# Antibody Fv design against an unannotated Actinomycetes protein

Target, an unannotated protein from Actinomycetes: MEYSAAKKIFDVNVMATMRWTKKVTESWMGSNEGAVVNVASLAGIKPETGIGMYGVSKAALFQLTRQLAVELGPNIRVNAVAPAVVKTRFAEKLFVGQEEELAKRYAVGRLGEPEDVAAAVAFLGSSDAAWITGQILTLDGGVTLTGGF

Starting Fv, numbered sequentially along each chain: VH: QVHLVQSGSELKKPGASVKVSCKASGYTFTLYDMKWVRQAPGQGLEWMGWISAVSGKPAYAQGFTGRFVFSLDTSVDTAFLEISSLKTEDTGIYYCATNPPTIIDGIFIFLDRISVWGRGTLVTVSS VL: QSVLTQPPSASGTPGQSVNISCSGSSSIIRGNYIYWYQQLPGTAPKLLIYRNSNRHSGVPDRFSGSKSDTSASLAISGLRSEDEADYYCATYLGSSNSWLFGGGTKLTVL

Structure prediction before any mutation:
């Protein structure tokens, strides 16, 4: 991966969040409350060959999430999710014909789906998560713990 | 486009029960809390509370902690308000309402405001 | 106890400006964002103003909001007959995760 492509990845994944934070700070004068959930990646936790600065950018987003949680509290909670690769129509070729074998690698016994990530994001954004801020929630069905990653 | 479609008017006697439905469309139902607001005849808007679409856990405003029950059926994207042991003072219009998150480049922003309302369900309680 | 107080009524003639007030304690008004809702006869409330002064999508610029330490105001310039409605101020109380509504103001366009 060329350094110019790496800069674009960092701009999209990290600097956009910083720019948004400036906008929120300027716009959210007073004690109004809300929540922010950043979609990061398992790539920020586990390195992988061939992904270049992508994993680095997602790891940087973890610390940015923590920093924003401190700076924007108590009014705004800030968390992130770090999902593993999930089943999508686009990724179908990766698991067709071998889903049963791949599922054994996950502690929960199945591959993840986009709805699994959506549910976690909605929970972190809800008032049910009122005491949760600055956290990075790994969504991987336990695959990184079982060694099947 | 986000829509909340509420069930039709109800005419009930004191002591009966009523169940008002609020069917959501145009968004993923589990991303929003559902809010309930009452308006008695000739009166203003009154906050009743909310229910978490994620957990199904309700929270009730003071004065609504007894006979009022919020619930969900996520299989049909529908929220419910059930009122038991109806009294004549329960007569009014019951609104469901919600506030969708803003999504910017993988950033989900949940702000506290009420921007989408159902049309309201009139519940009339008379003997 | 938290209360948002509005005058029960207001009136004006077409083309005039009108202000609708919303008052409360400094801890409520100064400490929280104020929202304004319009309720046309026989319809559900609609959001007009959020966060003190921002117009919701599709709201004409003749509607404006402002706030001081103990009061907020909704101003309607160039008054039209279709503006005849009930108007509510509201705020979000983060400590209790709840909404507080004012008593409402019935606007009559004469």
């Amino acid at each position: 991966m060329e350094y110019s492509a790496a800069k674009k990845i960092f701009d999209v994944n990290v600097m956009a969040t910083m720019r948004w934070t400036k906008k929120v700070t300027e716009s959210w004068m007073g004690s109004n409350e809300g929540a922010v959930v950043n979609v990061a990646s398992l790539a920020g936790i586990k390195p992988e060959t061939g992904i270049g600065m992508y994993g680095v950018s997602k790891a940087a987003l973890f610390q940015l999430t923590r920093q924003l949680a401190v700076e924007l509290g108590p009014n705004i909670r800030v968390n992130a999710v770090a999902p593993a690769v999930v089943k999508t129509r686009f990724a179908e070729k990766l698991f067709v014909g071998q889903e049963e074998e791949l599922a054994k690698r996950y502690a929960v016994g199945r591959l993840g789906e986009p709805e699994d990530v959506a549910a976690a994001v909605a929970f972190l954004g809800s008032s049910d998560a009122a005491w949760i801020t600055g956290q990075i929630l790994t969504l991987d069905g336990g695959v990184t713990l079982t060694g099947g990653f | 486009q986000v829509h909340l479609v509420q069930s039709g008017s109800e005419l009930k006697k004191p002591g009966a029960s009523v169940k008002v439905s609020c069917k959501a469309s145009g968004y993923t139902f589990t991303l929003y809390d559902m809010k309930w607001v009452r308006q008695a005849p000739g009166q203003g808007l009154e906050w009743m509370g909310w229910i978490s679409a994620v957990s199904g856990k309700p929270a009730y405003a003071q004065g609504f902690t007894g006979r009022f029950v919020f619930s969900l059926d996520t299989s049909v994207d529908t929220a419910f308000l059930e009122i038991s042991s109806l009294k004549t003072e329960d007569t009014g219009i019951y609104y469901c309402a919600t506030n969708p998150p803003t999504i910017i480049d993988g950033i989900f922003i949940f702000l506290d405001r009420i921007s989408v309302w159902g049309r309201g369900t009139l519940v009339t309680v008379s003997s | 106890q938290s209360v948002l107080t509005q005058p029960p009524s207001a009136s004006g003639t077409p083309g005039q400006s009108v202000n609708i007030s919303c008052s409360g304690s400094s801890s409520i008004i100064r400490g929280n964002y104020i929202y304004w809702y319009q309720q046309l006869p026989g319809t559900a409330p609609k959001l007009l103003i959020y966060r003190n002064s921002n117009r919701h999508s599709g709201v004409p610029d003749r509607f404006s909001g402002s706030k001081s330490d103990t009061s907020a105001s909704l101003a309607i310039s160039g008054l039209r007959s279709e503006d005849e409605a009930d108007y509510y101020c509201a705020t979000y109380l983060g400590s209790s995760n709840s909404w507080l509504f004012g008593g409402g103001t019935k606007l009559t366009v004469l």

All structures and binding outcomes here are computed, not measured.

1. Heavy-chain V54W and K57A change CDR-H2, where V54 grazes target A122 and K57 has no steady contact. Predicted binding is essentially unchanged, and the parent, the best design so far, stays. W54 only brushes target F123 and D128 while A57 makes no lasting contact, so the larger ring seems to bury little.

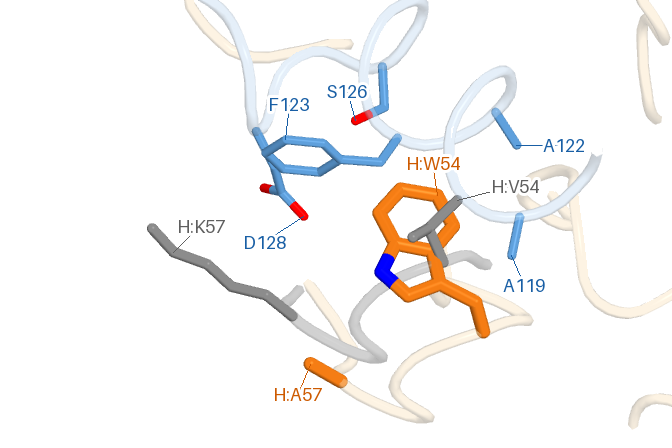
Heavy-chain V54W and K57A near target A122, F123 and D128, with old side chains gray, new ones orange and target residues blue. Throughout, dashed lines are the polar contacts of just the one model drawn; the discussion ignores those that don't recur across predictions.

2. Heavy-chain K57R and D112N replace the unengaged lysine and a CDR-H3 aspartate close to the like charge of target E33. Computed binding goes up sharply, and both are kept. R57 forms a salt bridge with target D128, while N112 packs against target E33 and hydrogen-bonds to its backbone. Added attraction and relieved repulsion probably both help, though this step cannot separate them.

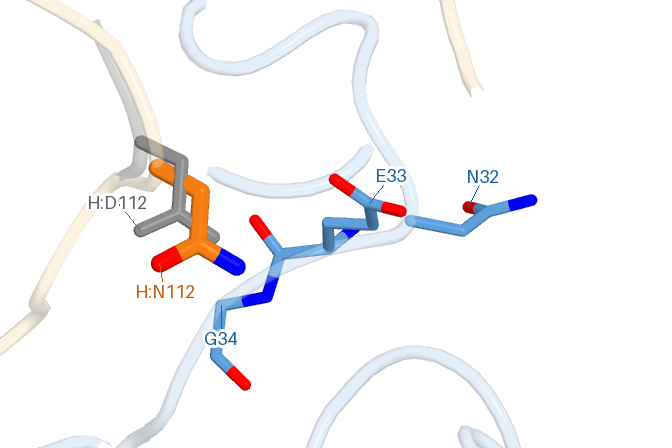
Heavy-chain D112N beside target N32, E33 and G34.

3. Heavy-chain F110P alters a CDR-H3 residue that pairs its backbone with target A35 and nestles against A35, V37, V121 and G125. The variant comes out far behind in the prediction and is dropped. Its pose is too uncertain to read, but proline lacks both the aromatic ring and a backbone NH, so it likely disrupts packing and strand pairing.

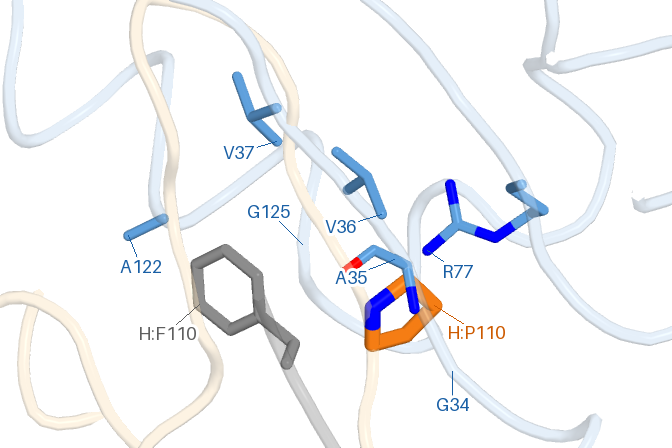
Heavy-chain F110P, laid onto the parent's pose, near target A35, V37 and G125.

4. Heavy-chain F110N puts a small amide in place of the same ring, beside target V37 and V121. Predicted binding is reduced, so F110 stays. N110 retains the backbone pairing with target A35 and bonds to the backbone of G125, but the hydrophobic packing is gone. Polar bonds apparently cannot make up for it.

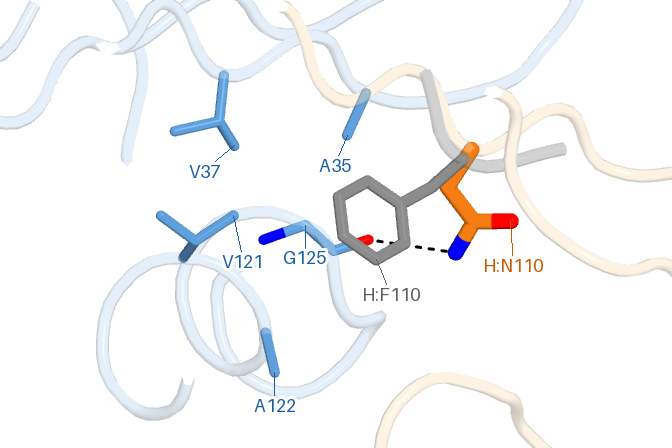
Heavy-chain F110N among target A35, V37, V121 and G125.

5. Heavy-chain G106Y adds a side chain to a CDR-H3 residue whose backbone bonds to that of target V39. Computed binding goes down, and glycine is retained. Y106 keeps that bond, lies against target N13 and V39, and hydrogen-bonds to T17 and the V12 and N13 backbone. These gains do not explain the result; the loop may need glycine's small size or flexibility.

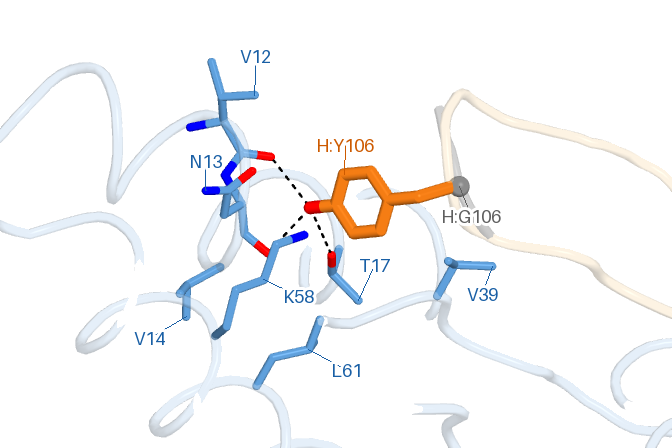
Heavy-chain G106Y near target V12, N13, T17 and V39.

6. Light-chain N54D changes a CDR-L2 residue with no stable target contact. It comes out ahead in the prediction and joins the parent. D54 has no stable contact here either, so the contacts leave the gain unexplained.

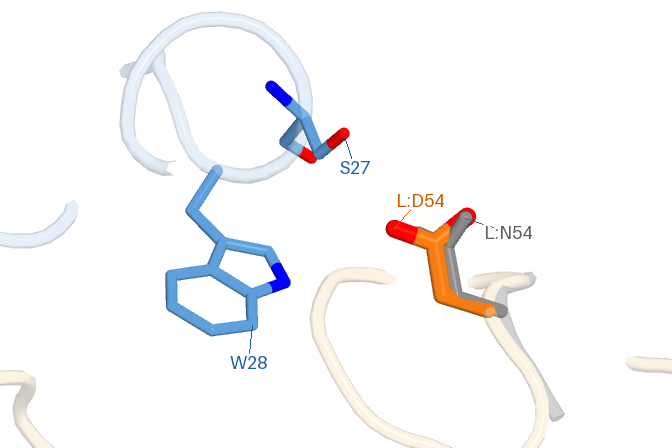
Light-chain N54D near target S27 and W28, with the old binder laid onto the new pose.

7. Heavy-chain L31Y and I107V replace a CDR-H1 leucine resting on target A122 and a CDR-H3 isoleucine resting on target T17. Predicted binding is reduced, and the pair is set aside. Y31 shifts to target A118, while V107 still meets T17. The shorter valine may bury less surface, but neither substitution is tested alone.

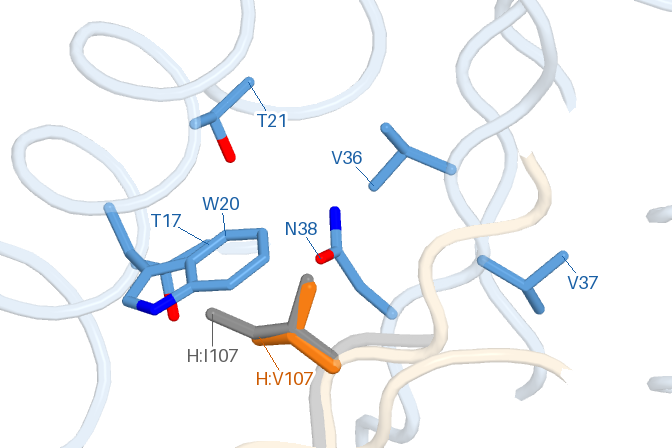
Heavy-chain I107V near target T17, W20 and T21.

8. Heavy-chain T30V and S52L come next; T30 skims target A122, and S52 has no consistent contact. Computed binding goes up, and both carry forward. L52 lies against target S126 and D128, V30 still only skims A122, and heavy-chain V54 gains contact with target A119. The extra CDR-H2 packing is a plausible cause, though V30 may contribute.

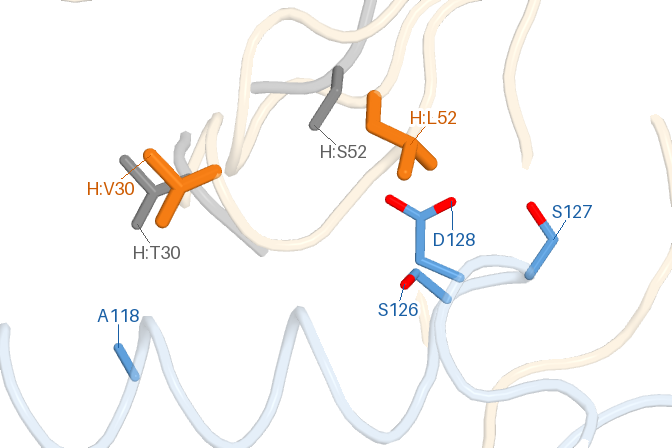
Heavy-chain S52L and T30V near target A118, S126 and D128.

9. Heavy-chain R113F replaces a CDR-H3 arginine that forms a salt bridge with target E33. The variant falls behind in the prediction, so R113 remains. F113 finds no steady partner, and target E33 also loses its contacts with heavy-chain L111 and light-chain Y33 and R51. The arginine appears to help organize a network around this glutamate.

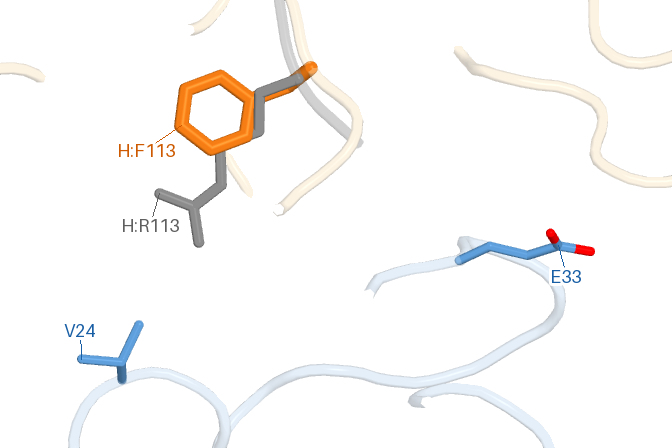
Heavy-chain R113F near target V24 and E33.

10. Light-chain G31N changes a CDR-L1 glycine in glancing contact with target G30 and S31. Predicted binding is about level, and the parent stands. N31 makes a backbone-to-backbone bond with target S31, which does not use the new side chain and seems to add little.

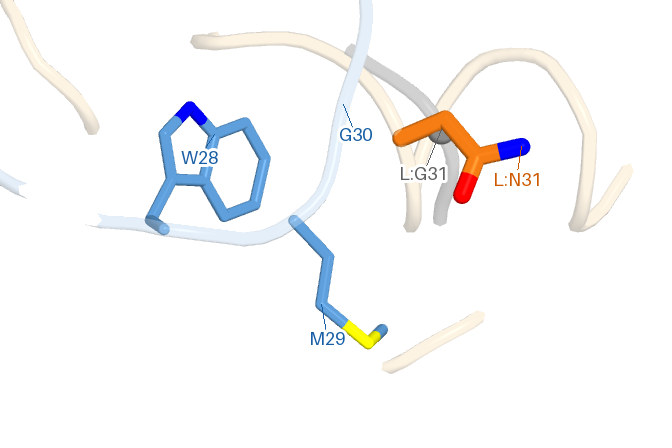
Light-chain G31N beside target W28, M29 and G30.

11. Light-chain Y33F removes the hydroxyl from a tyrosine that lies against target W28, S31 and E33 and hydrogen-bonds to S31 and the W28 backbone. Computed binding hardly moves, and the substitution is not kept. F33 loses the hydrogen bonds but contacts target W28, M29, G30 and E33, suggesting that nonpolar packing suffices here.

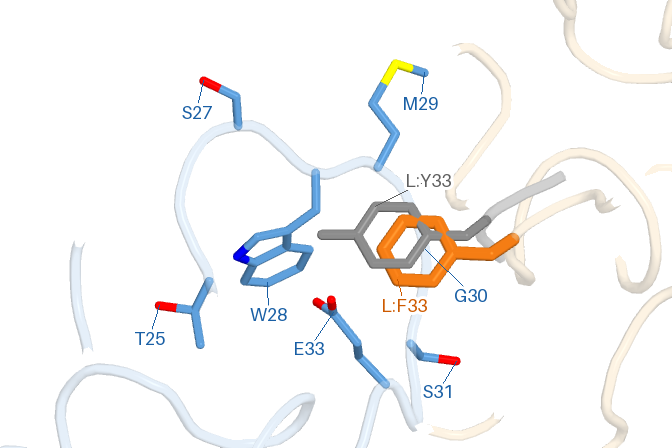
Light-chain Y33F near target W28, M29, G30 and E33.

12. Heavy-chain F108L and F110H replace both CDR-H3 phenylalanines. F108 covers target V39 and V121, and F110 covers A35, V37, V121 and G125. Predicted binding is greatly reduced, and both substitutions are discarded. The backbone bonds survive and L108 touches target V37 and V121, but H110 packs only against G125, also bonding to its backbone. Poorer coverage of the valine patch likely matters, as in step 4, though each substitution's share is unknown.

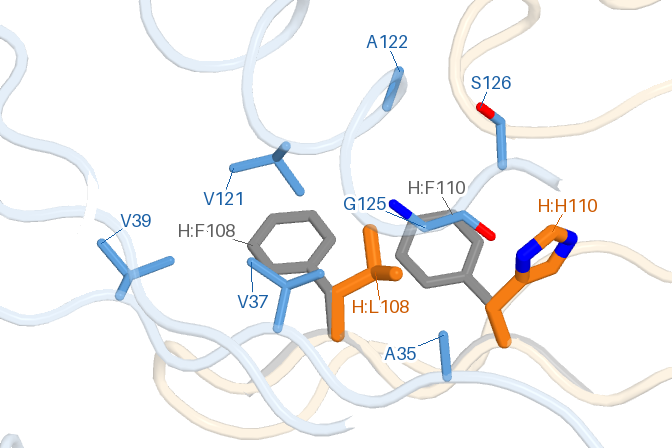
Heavy-chain F108L and F110H over target V37, V39, V121 and G125.

13. Heavy-chain L52F enlarges the residue lying against target S126 and D128. Computed binding goes down, leaving leucine in place. F52 keeps those contacts and reaches target F123, so lost contact is not the explanation. The rigid ring may simply fit less comfortably.

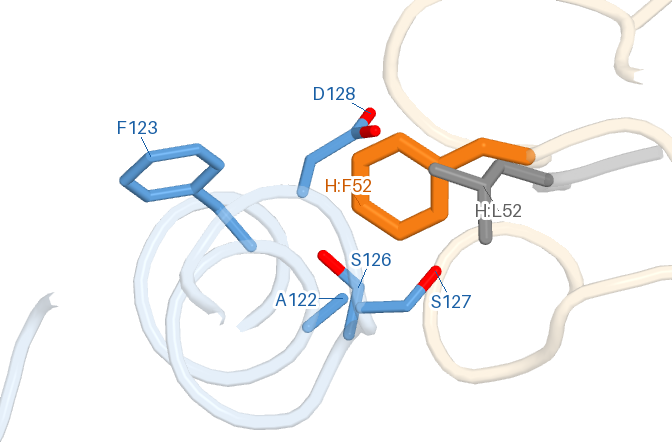
Heavy-chain L52F near target F123, S126 and D128.

14. Heavy-chain G106R is paired with light-chain N32H. The glycine bonds to the target V39 backbone, and the asparagine lightly touches target G30 and S31. The pair comes out behind in the prediction and is dropped. R106 keeps the bond and leans on V39 but approaches target K58, while H32 just brushes S31. Charge repulsion may add to the cost of losing glycine suggested by step 5, although H32 could also matter.

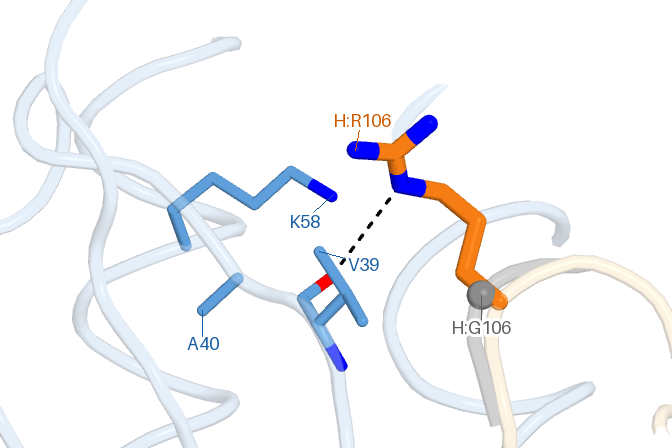
Heavy-chain G106R near target V39, A40 and K58.

15. Heavy-chain L31Y is combined with light-chain Y33L. The old leucine touches target A122, and the old tyrosine target W28, S31 and E33. Predicted binding is improved, and both enter the parent. Y31 spans target A118, V121 and A122, heavy-chain V30 settles against target A118 and A122, and L33 meets target G30 and E33. Broader coverage of the helix may help, but L31Y is also in the unfavorable pair of step 7, so the credit belongs to the combination.

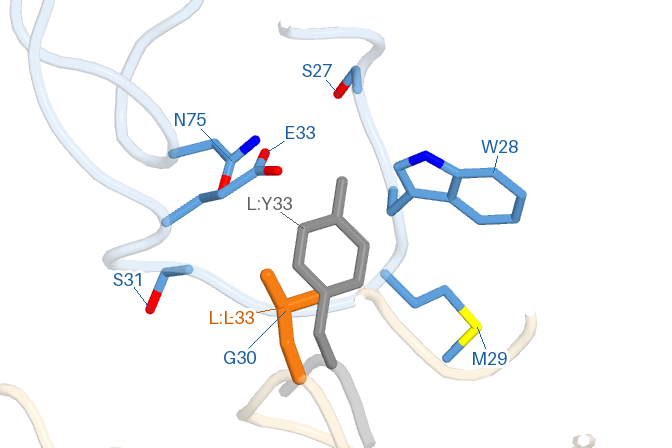
Light-chain Y33L near target W28, G30, S31 and E33.

16. Heavy-chain Y31L and L111Y replace the tyrosine across target A118, V121 and A122 and a CDR-H3 leucine against target E33. Computed binding goes down, and the parent is retained. L31 reaches only A122, Y111 lies on target V24 and W28, and heavy-chain R113 loses its salt bridge with target E33. Thinner helix packing, the lost bridge or both could be responsible.

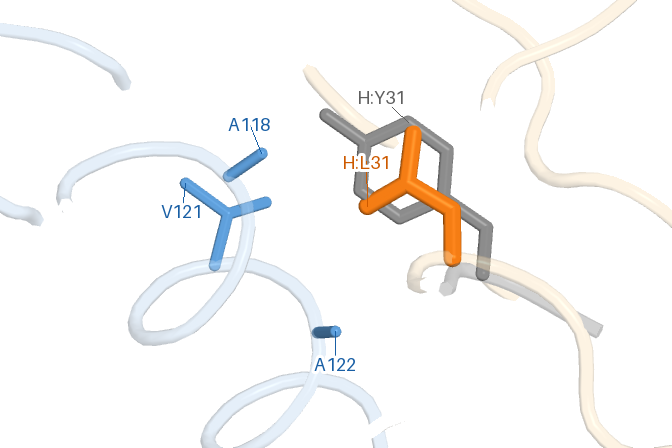
Heavy-chain Y31L beside target A118, V121 and A122.

The best design is that of step 15, carrying heavy-chain T30V, L31Y, S52L, K57R and D112N with light-chain Y33L and N54D. It comes out far ahead of the start in the prediction, with a confidently modelled interface.

Final Fv: VH: QVHLVQSGSELKKPGASVKVSCKASGYTFVYYDMKWVRQAPGQGLEWMGWILAVSGRPAYAQGFTGRFVFSLDTSVDTAFLEISSLKTEDTGIYYCATNPPTIIDGIFIFLNRISVWGRGTLVTVSS VL: QSVLTQPPSASGTPGQSVNISCSGSSSIIRGNLIYWYQQLPGTAPKLLIYRNSDRHSGVPDRFSGSKSDTSASLAISGLRSEDEADYYCATYLGSSNSWLFGGGTKLTVL

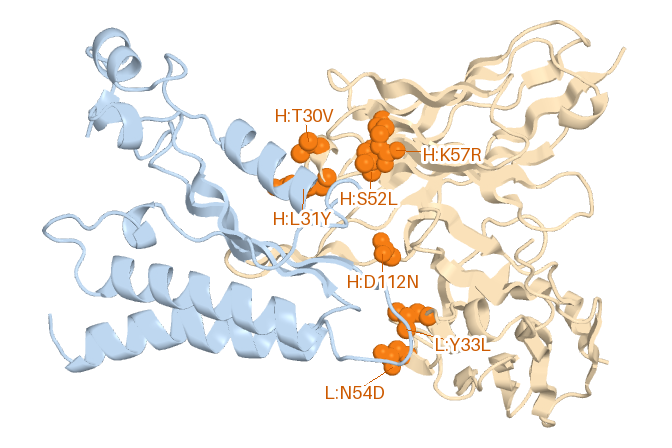
The final complex, with the target pale blue, the binder pale orange and side chains that differ from the start as orange spheres.

The predictions favor a CDR-H3 that pairs like a strand with the target, the backbones of heavy-chain G106, F108 and F110 bonding to target V39, V37 and A35. They favor glycine at 106 and phenylalanine at 110, whose ring joins that of F108 over target V37, V39 and V121. Aliphatic heavy-chain I104, I107 and I109 extend the packing to target W20, T17, V24 and V36.

Around this core, the favored design meets target acids with positive or neutral groups: heavy-chain R57 at D128, and heavy-chain N112 and R113 with light-chain R51 at E33. Heavy-chain V30 and Y31 cover the target helix at A118 and A122, and leucine is preferred to phenylalanine at heavy-chain 52. Light-chain 33 tolerates nonpolar side chains. Aspartate is favored at light-chain 54 for unclear reasons, though it touches target W28 in the final model.

The predictions argue against proline or polar residues at heavy-chain 110, bulk at heavy-chain 106, and loss of the heavy-chain R113 salt bridge. Extra contacts from a larger side chain do not by themselves improve predicted binding.